A leucine on a helix, surrounded by several glycines, lies at the center of this site on an ATP-dependent RNA helicase from Gammaproteobacteria. The binder is a nanobody that reaches the site with its three loops, CDR1, CDR2 and CDR3.

The target, possibly a single domain of the helicase: MRPARQPLLPLAAEMATLCIDGGKKAKMRPGDILGALTGDIGLDGADIGKINVHPMHVYVAVRQAVAQKACKQLQNGKIKGKSCRVRLLK

The starting nanobody: QVQLVESGGALVQPGGSLRLSCAASGRTSSIYPVRWYRQAPGKEREWVAYINLDNGRTLYEDSVKGRFTISRDDARNTVYLQMNSLKPEDTAVYYCAALALEDNVPRGYWGQGTQVTVSS

Computed backbone of the complex, before any changes:
């Protein structure tokens, strides 16, 4: 999937939160999450907000428009070689 | 902050080769994906190639597969795009773009571009 052209003047956008099982105990770092989202899934950097890594979970903000795609494709993929449960939070 | 500078663009004949460079300076230790894009006159900017600096994975747009190769030199903080078997359709300004994590938020950076012209 090809990345889209970034907007020239981004406006405030609605963000959704993904919750990814794993976290620090699974040796996940913010860069691992960024790589998974931007590689085969093909999200633009402008679609991704803060990445918070906790001991057992990662929370990552994504634009609402891509949240369902990101959630589904992360569930079908791997992070650090392992499949991960991913939920979209409200 | 990160700065990206492209170089290596030139006028070449069809079938020729060029190597473009994307040199990064500033806070380069937090750069992860790097992409090459190109923009022909009157067209939208289009993605060409991708490298994940964490694991080395590469991806290519279909029209350049087998002809273009993206690579890196971590010691020089530089990403390269080797372009072989160039065609007139490859004529464009080529840009590199990178994502860097700043306080765990991705931020995008673009270079100024380098002109590649493939013409007899």
């Amino acid at each position: 999937m090809r990345p889209a052209r970034q907007p020239l003047l981004p406006l405030a956008a609605e963000m959704a939160t993904l919750c990814i099982d794993g976290g620090k105990k699974a040796k996940m770092r913010p860069g691992d999450i960024l790589g998974a989202l931007t590689g085969d899934i093909g999200l633009d950097g402008a679609d991704i907000g803060k990445i918070n890594v906790h001991p057992m979970h990662v929370y990552v903000a994504v634009r609402q428009a891509v949240a369902q795609k990101a959630c589904k494709q992360l569930q079908n993929g791997k992070i650090k070689g392992k499949s991960c449960r991913v939920r979209l939070l409200k | 902050q990160v700065q990206l500078v492209e170089s290596g663009g030139a006028l070449v004949q069809p079938g020729g080769s060029l190597r473009l460079s994307c040199a990064a300076s500033g806070r380069t230790s937090s750069i992860y994906p790097v992409r090459w894009y190109r923009q022909a006159p009157g067209k939208e900017r289009e993605w060409v190639a991708y490298i994940n600096l964490d694991n080395g994975r590469t991806l290519y747009e279909d029209s350049v597969k087998g002809r273009f190769t993206i690579s890196r030199d971590d010691a020089r903080n530089t990403v390269y795009l080797q372009m072989n078997s160039l065609k007139p359709e490859d004529t464009a300004v080529y840009y590199c773009a990178a994502l860097a994590l700043e306080d765990n938020v991705p931020r995008g950076y673009w270079g100024q571009g380098t002109q590649v012209t493939v013409s007899s």

All structures and outcomes here are predicted rather than measured, so real binding may differ. Residues are numbered sequentially along each chain, not by an antibody scheme, and every replacement is in the binder.

## N104G

What happens when N104G removes a side chain from CDR3? By the model, the variant is more likely to bind, and it becomes the best design so far. Either residue forms a backbone hydrogen bond with target I51. New hydrogen bonds join binder Y50 to target G35 and binder D103 to target K50, so glycine may let the nanobody settle differently.

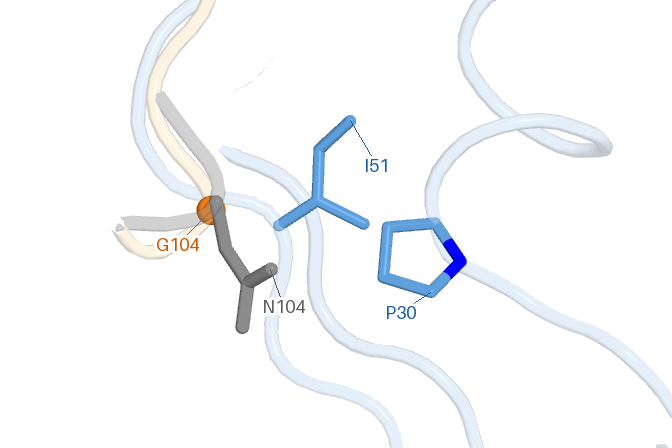
N104G near target P30 and I51, with the old side chain gray, the new residue orange and target residues blue. Throughout, dashed lines are the polar contacts of just the one model drawn; a bond that most other predictions lack is treated as absent in the text.

## D54L

Does CDR2 do better with an acid or, through D54L, a hydrocarbon? Leucine makes predicted binding more likely and is carried forward. The aspartate forms a salt bridge with target R29 but sits near the negative target D32, whereas leucine rests against target G31 and D32. Relief from repulsion, with this new packing, probably outweighs the lost bridge.

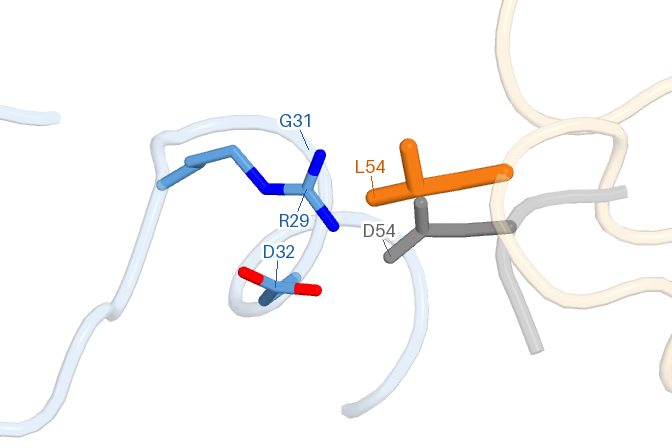
D54L beside target R29, G31 and D32.

## G104N

What if G104N now restores the asparagine in CDR3? The model finds binding about as likely, and glycine stays. The backbone bond to target I51 persists, while binder D103 loses a salt bridge with target K50. The contacts do not explain why glycine's earlier advantage fades.

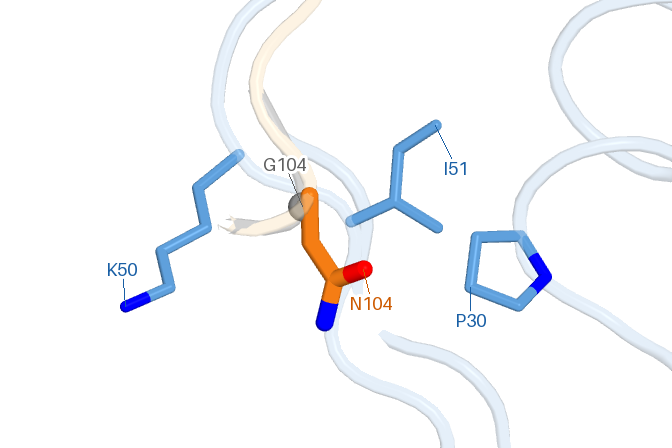
G104N with target P30, K50 and I51.

## L101Y

How does CDR3 respond to an aromatic ring, through L101Y? This variant is far less likely to bind in the model, so leucine stays. Leucine lies against target P30 and L34, while with tyrosine the nanobody cannot be placed reliably. The longer, stiffer side chain may not fit against this helix.

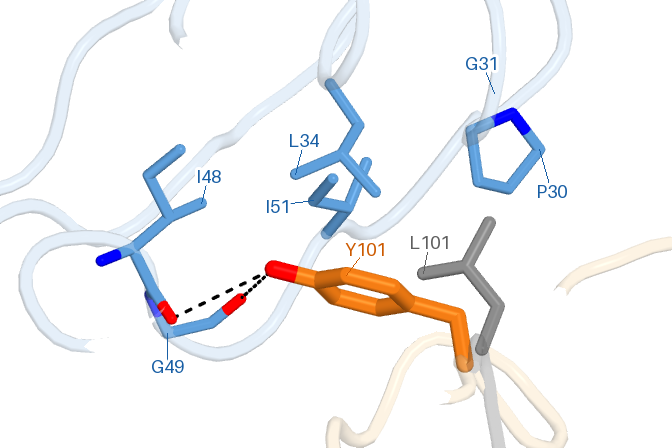
L101Y among target P30, L34, I48 and I51.

## V34N

Does it matter if V34N makes a CDR1 position polar? Predicted binding becomes far less likely, and valine is retained. Binder V34 has no consistent contact with the target, yet the variant lacks a dependable bound arrangement. This position usually faces a nanobody's core, so asparagine may unsettle the support for its neighbors, binder P33 and R35.

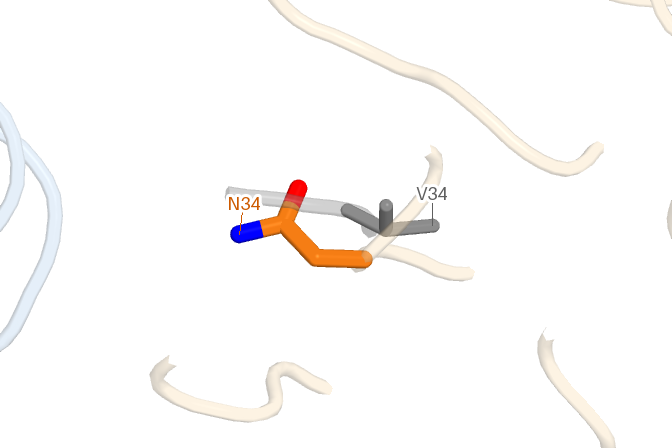
V34N laid onto the earlier design's pose, with no target residue close enough to draw.

## Y50H

What does a smaller ring do in CDR2, with Y50H? It leaves the nanobody far less likely to bind, by the model, and is dropped. Tyrosine hydrogen-bonds to target T38 and the G35 backbone while covering T38 and G39. Histidine reaches only target G39, touching it and bonding to its backbone.

Binder L99 gains contact with target T38, but other contacts disappear, including the salt bridge from binder R35 to target D44. Tyrosine's length and hydroxyl seem to help seat the helix.

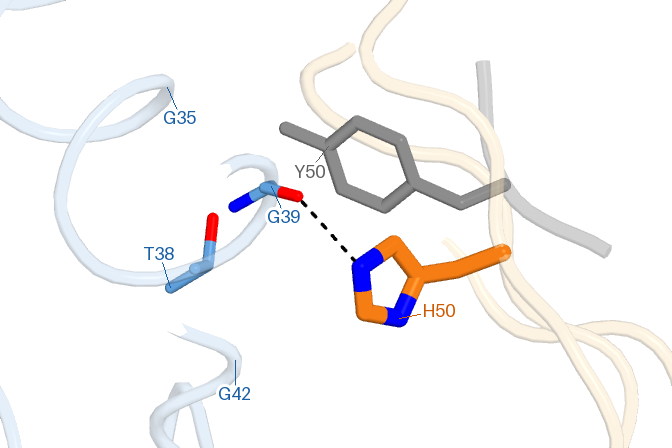
Y50H facing target G35, T38 and G39.

## Y32V

And if Y32V trades a CDR1 ring for a short, branched side chain? The model rates binding far more likely, making this the best design so far. Tyrosine touches target G31 and L34; valine keeps only L34, and binder L54 loses contact with target D32. Lost contacts alone do not explain the gain, though valine may fit the helix with less crowding.

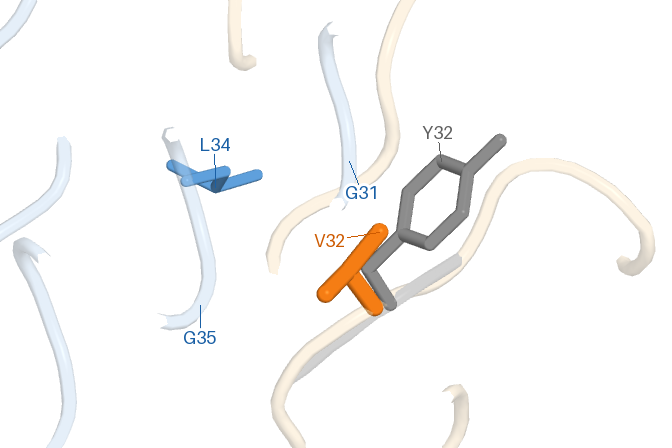
Y32V against target G31, L34 and G35.

## N52Y

What comes of enlarging a CDR2 residue with N52Y? Binding is predicted to be far less likely, so asparagine remains. Asparagine only grazes target G35, whereas tyrosine presses against it and hydrogen-bonds to target D32 and the G31 backbone. Binder V32 also reaches target G31, but binder P33 loses target L34 and T38. The ring may buy its new bonds by displacing more valuable packing.

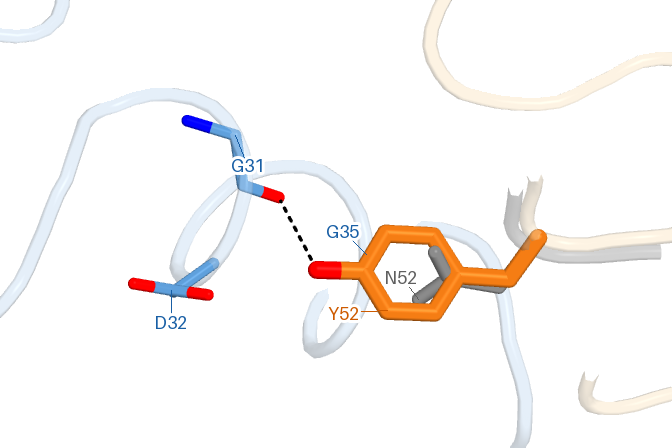
N52Y next to target G31, D32 and G35.

## V105R

How does a positive charge fare in CDR3, with V105R? The modelled likelihood of binding hardly moves, and valine stays. Both side chains lie along target K50. Arginine brings like charges together, but its flexibility and the surrounding water may soften the repulsion.

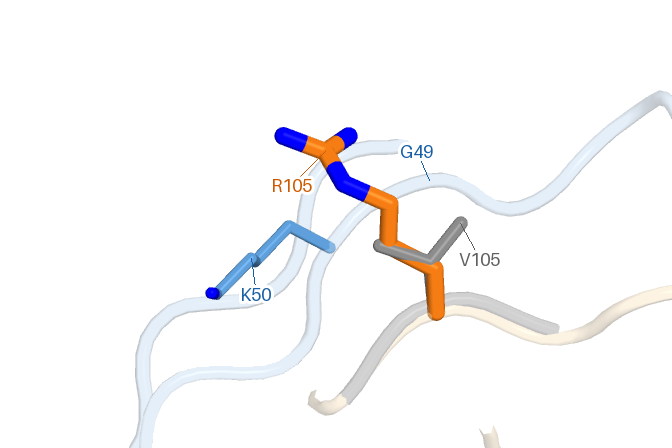
V105R alongside target G49 and K50.

## V32A

What if V32A shrinks the CDR1 side chain further? By the model, this variant is far less likely to bind than the best design so far, which keeps valine. Valine sits against target L34, which alanine scarcely reaches. Taken with tyrosine's result, this suggests a preference for intermediate size.

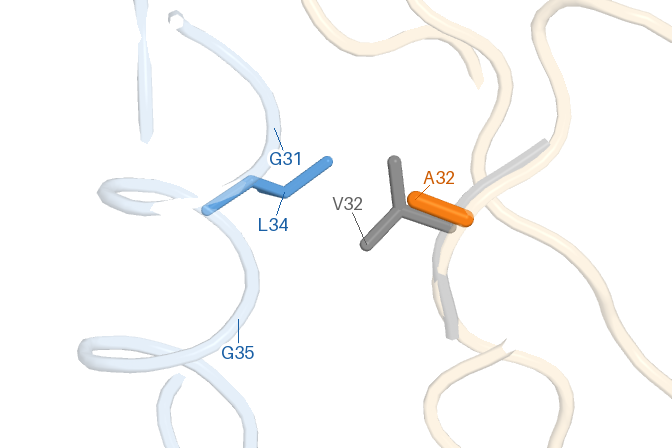
V32A near target G31, L34 and G35.

## D103W

What follows when D103W exchanges a CDR3 acid for a bulky ring? The variant is about as likely to bind in the model and is not adopted. Aspartate's salt bridge with target K50 gives way to a glancing touch from tryptophan. The bridge may contribute little, as is common for charge pairs exposed to water.

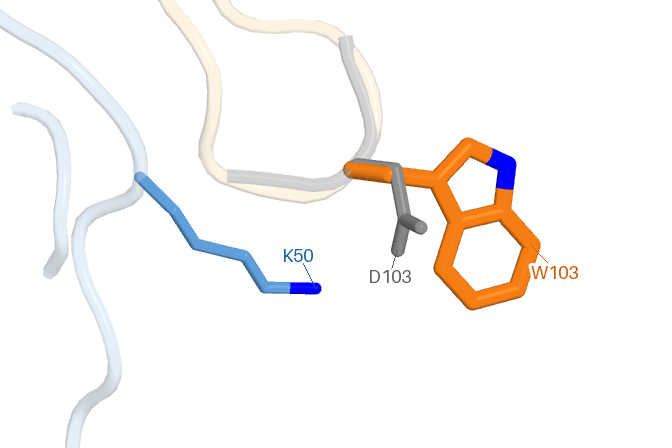
D103W beside target K50.

## L101G

What does removing a CDR3 side chain with L101G do? It makes binding less likely, by the model, and leucine is kept. Glycine only brushes target P30 and L34, where leucine fits closely. Binder V32 gains target G31, but binder P33 and L99 both lose target L34. Leucine thus appears to steady a shared hydrophobic cluster.

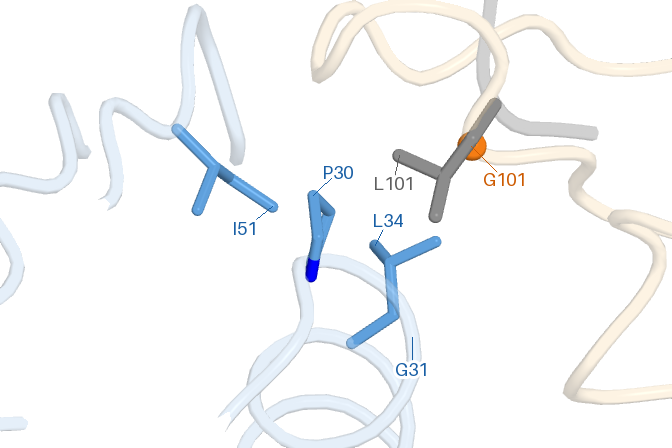
L101G with target P30, G31, L34 and I51.

## D103S

How about a small polar residue in CDR3, through D103S? The predicted chance of binding is essentially unchanged, so aspartate stays. A hydrogen bond involving the backbone replaces the salt bridge to target K50. As with tryptophan, the negative charge seems dispensable.

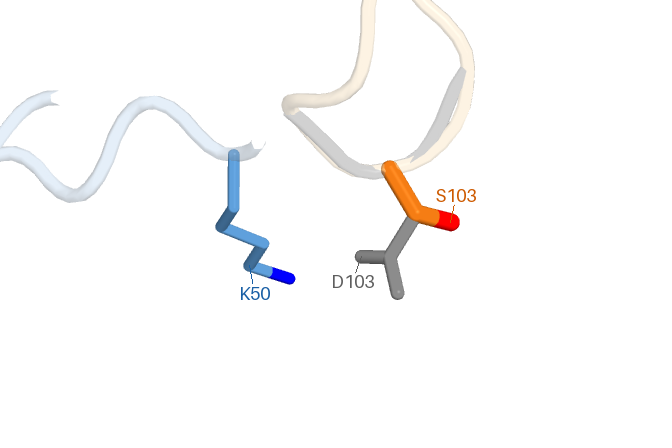
D103S next to target K50.

## V105Y

Does adding a ring to CDR3 with V105Y shift the balance? The model sees binding as about equally likely, and valine remains. Tyrosine leans on target K50, as valine and arginine do, suggesting that this contact accepts many shapes.

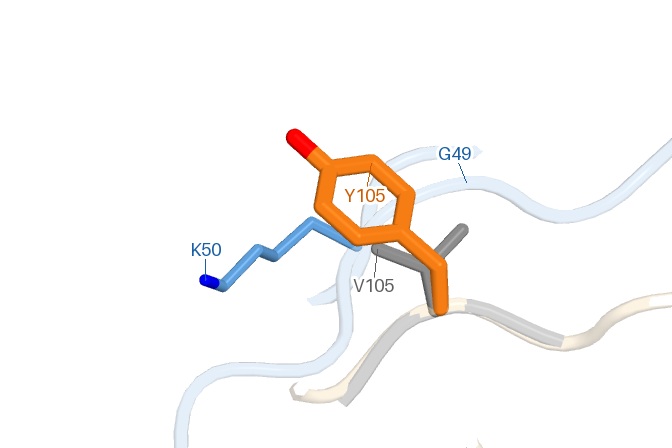
V105Y near target G49 and K50.

## G104R

What happens when G104R puts a long, charged side chain into CDR3? Binding stays about as likely in the prediction, and glycine is retained. Arginine preserves the backbone bond to target I51 and touches target K50 despite their like charges. Packing and repulsion may cancel, or both may be minor.

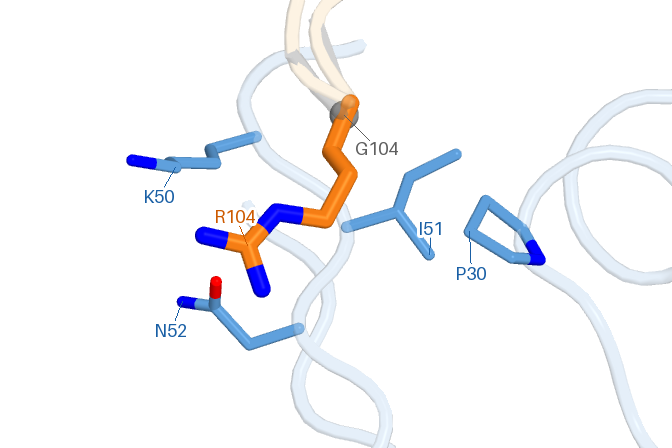
G104R among target P30, K50, I51 and N52.

## G104L

And a hydrophobic replacement at the same place, G104L? It is neither clearly more nor less likely to bind, by the model, so glycine stays. Leucine adds contact with target P30 and K50 and keeps the bond to target I51. Every residue tried here makes that backbone bond, which may matter more than the side chain.

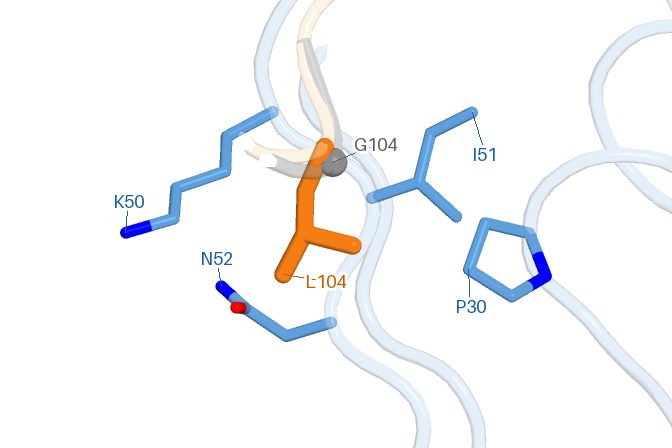
G104L beside target P30, K50, I51 and N52.

## P106E

What if P106E swaps a rigid CDR3 residue for a flexible acid? The variant is predicted to be far less likely to bind and is set aside. Proline nestles against target L34, I48 and G49, while glutamate yields no trustworthy placement of the nanobody. It plausibly both loosens the loop and brings charge into a nonpolar patch.

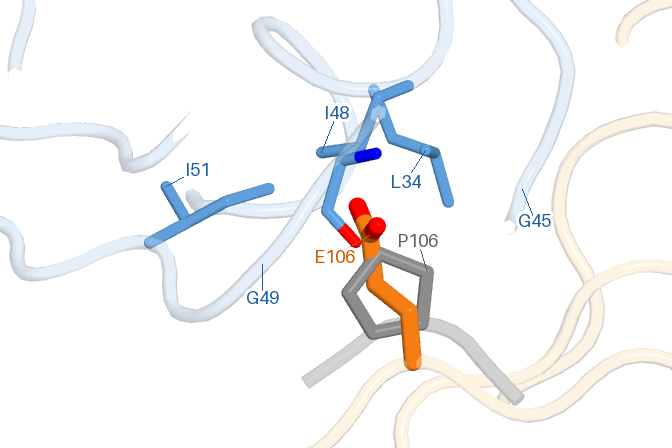
P106E laid onto the earlier design's pose, near target L34, I48 and G49.

## What the target wants

The best design overall carries Y32V, D54L and N104G, and by the model it is far more likely to bind than the starting nanobody.

Its sequence: QVQLVESGGALVQPGGSLRLSCAASGRTSSIVPVRWYRQAPGKEREWVAYINLLNGRTLYEDSVKGRFTISRDDARNTVYLQMNSLKPEDTAVYYCAALALEDGVPRGYWGQGTQVTVSS

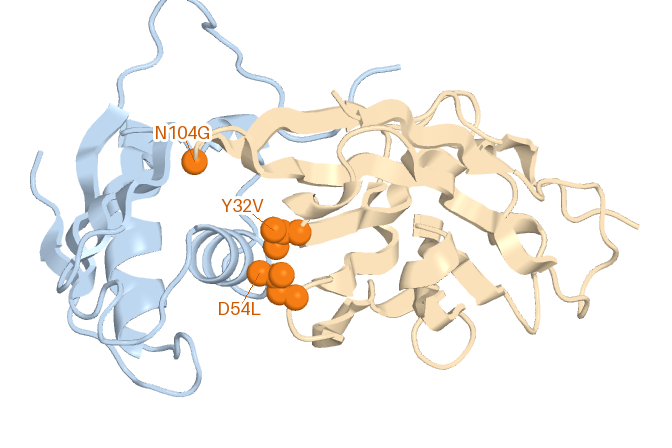
The final complex, with the target pale blue, the binder pale orange and side chains that differ from the start as orange spheres.

The predictions favor a closely fitted nonpolar cluster around target L34, built from binder V32, P33, L99, L101 and P106. Among the residues tried, valine suits position 32, leucine 101 and proline 106. In CDR2, they favor tyrosine at 50 to hydrogen-bond along the target helix, and leucine over an acid at 54, near target D32.

Binder R35 and R57 form modelled salt bridges with target D44 and D40, respectively, though no variant tests them. Binder positions 103 to 105 tolerate varied side chains, with the backbone of 104 pairing with target I51.

The predictions disfavor tyrosine at binder positions 32, 52 and 101, very small residues at 32 and 101, histidine at 50, asparagine at 34 and glutamate at 106. On this surface, they reward a side chain that fits more than one that simply adds contacts.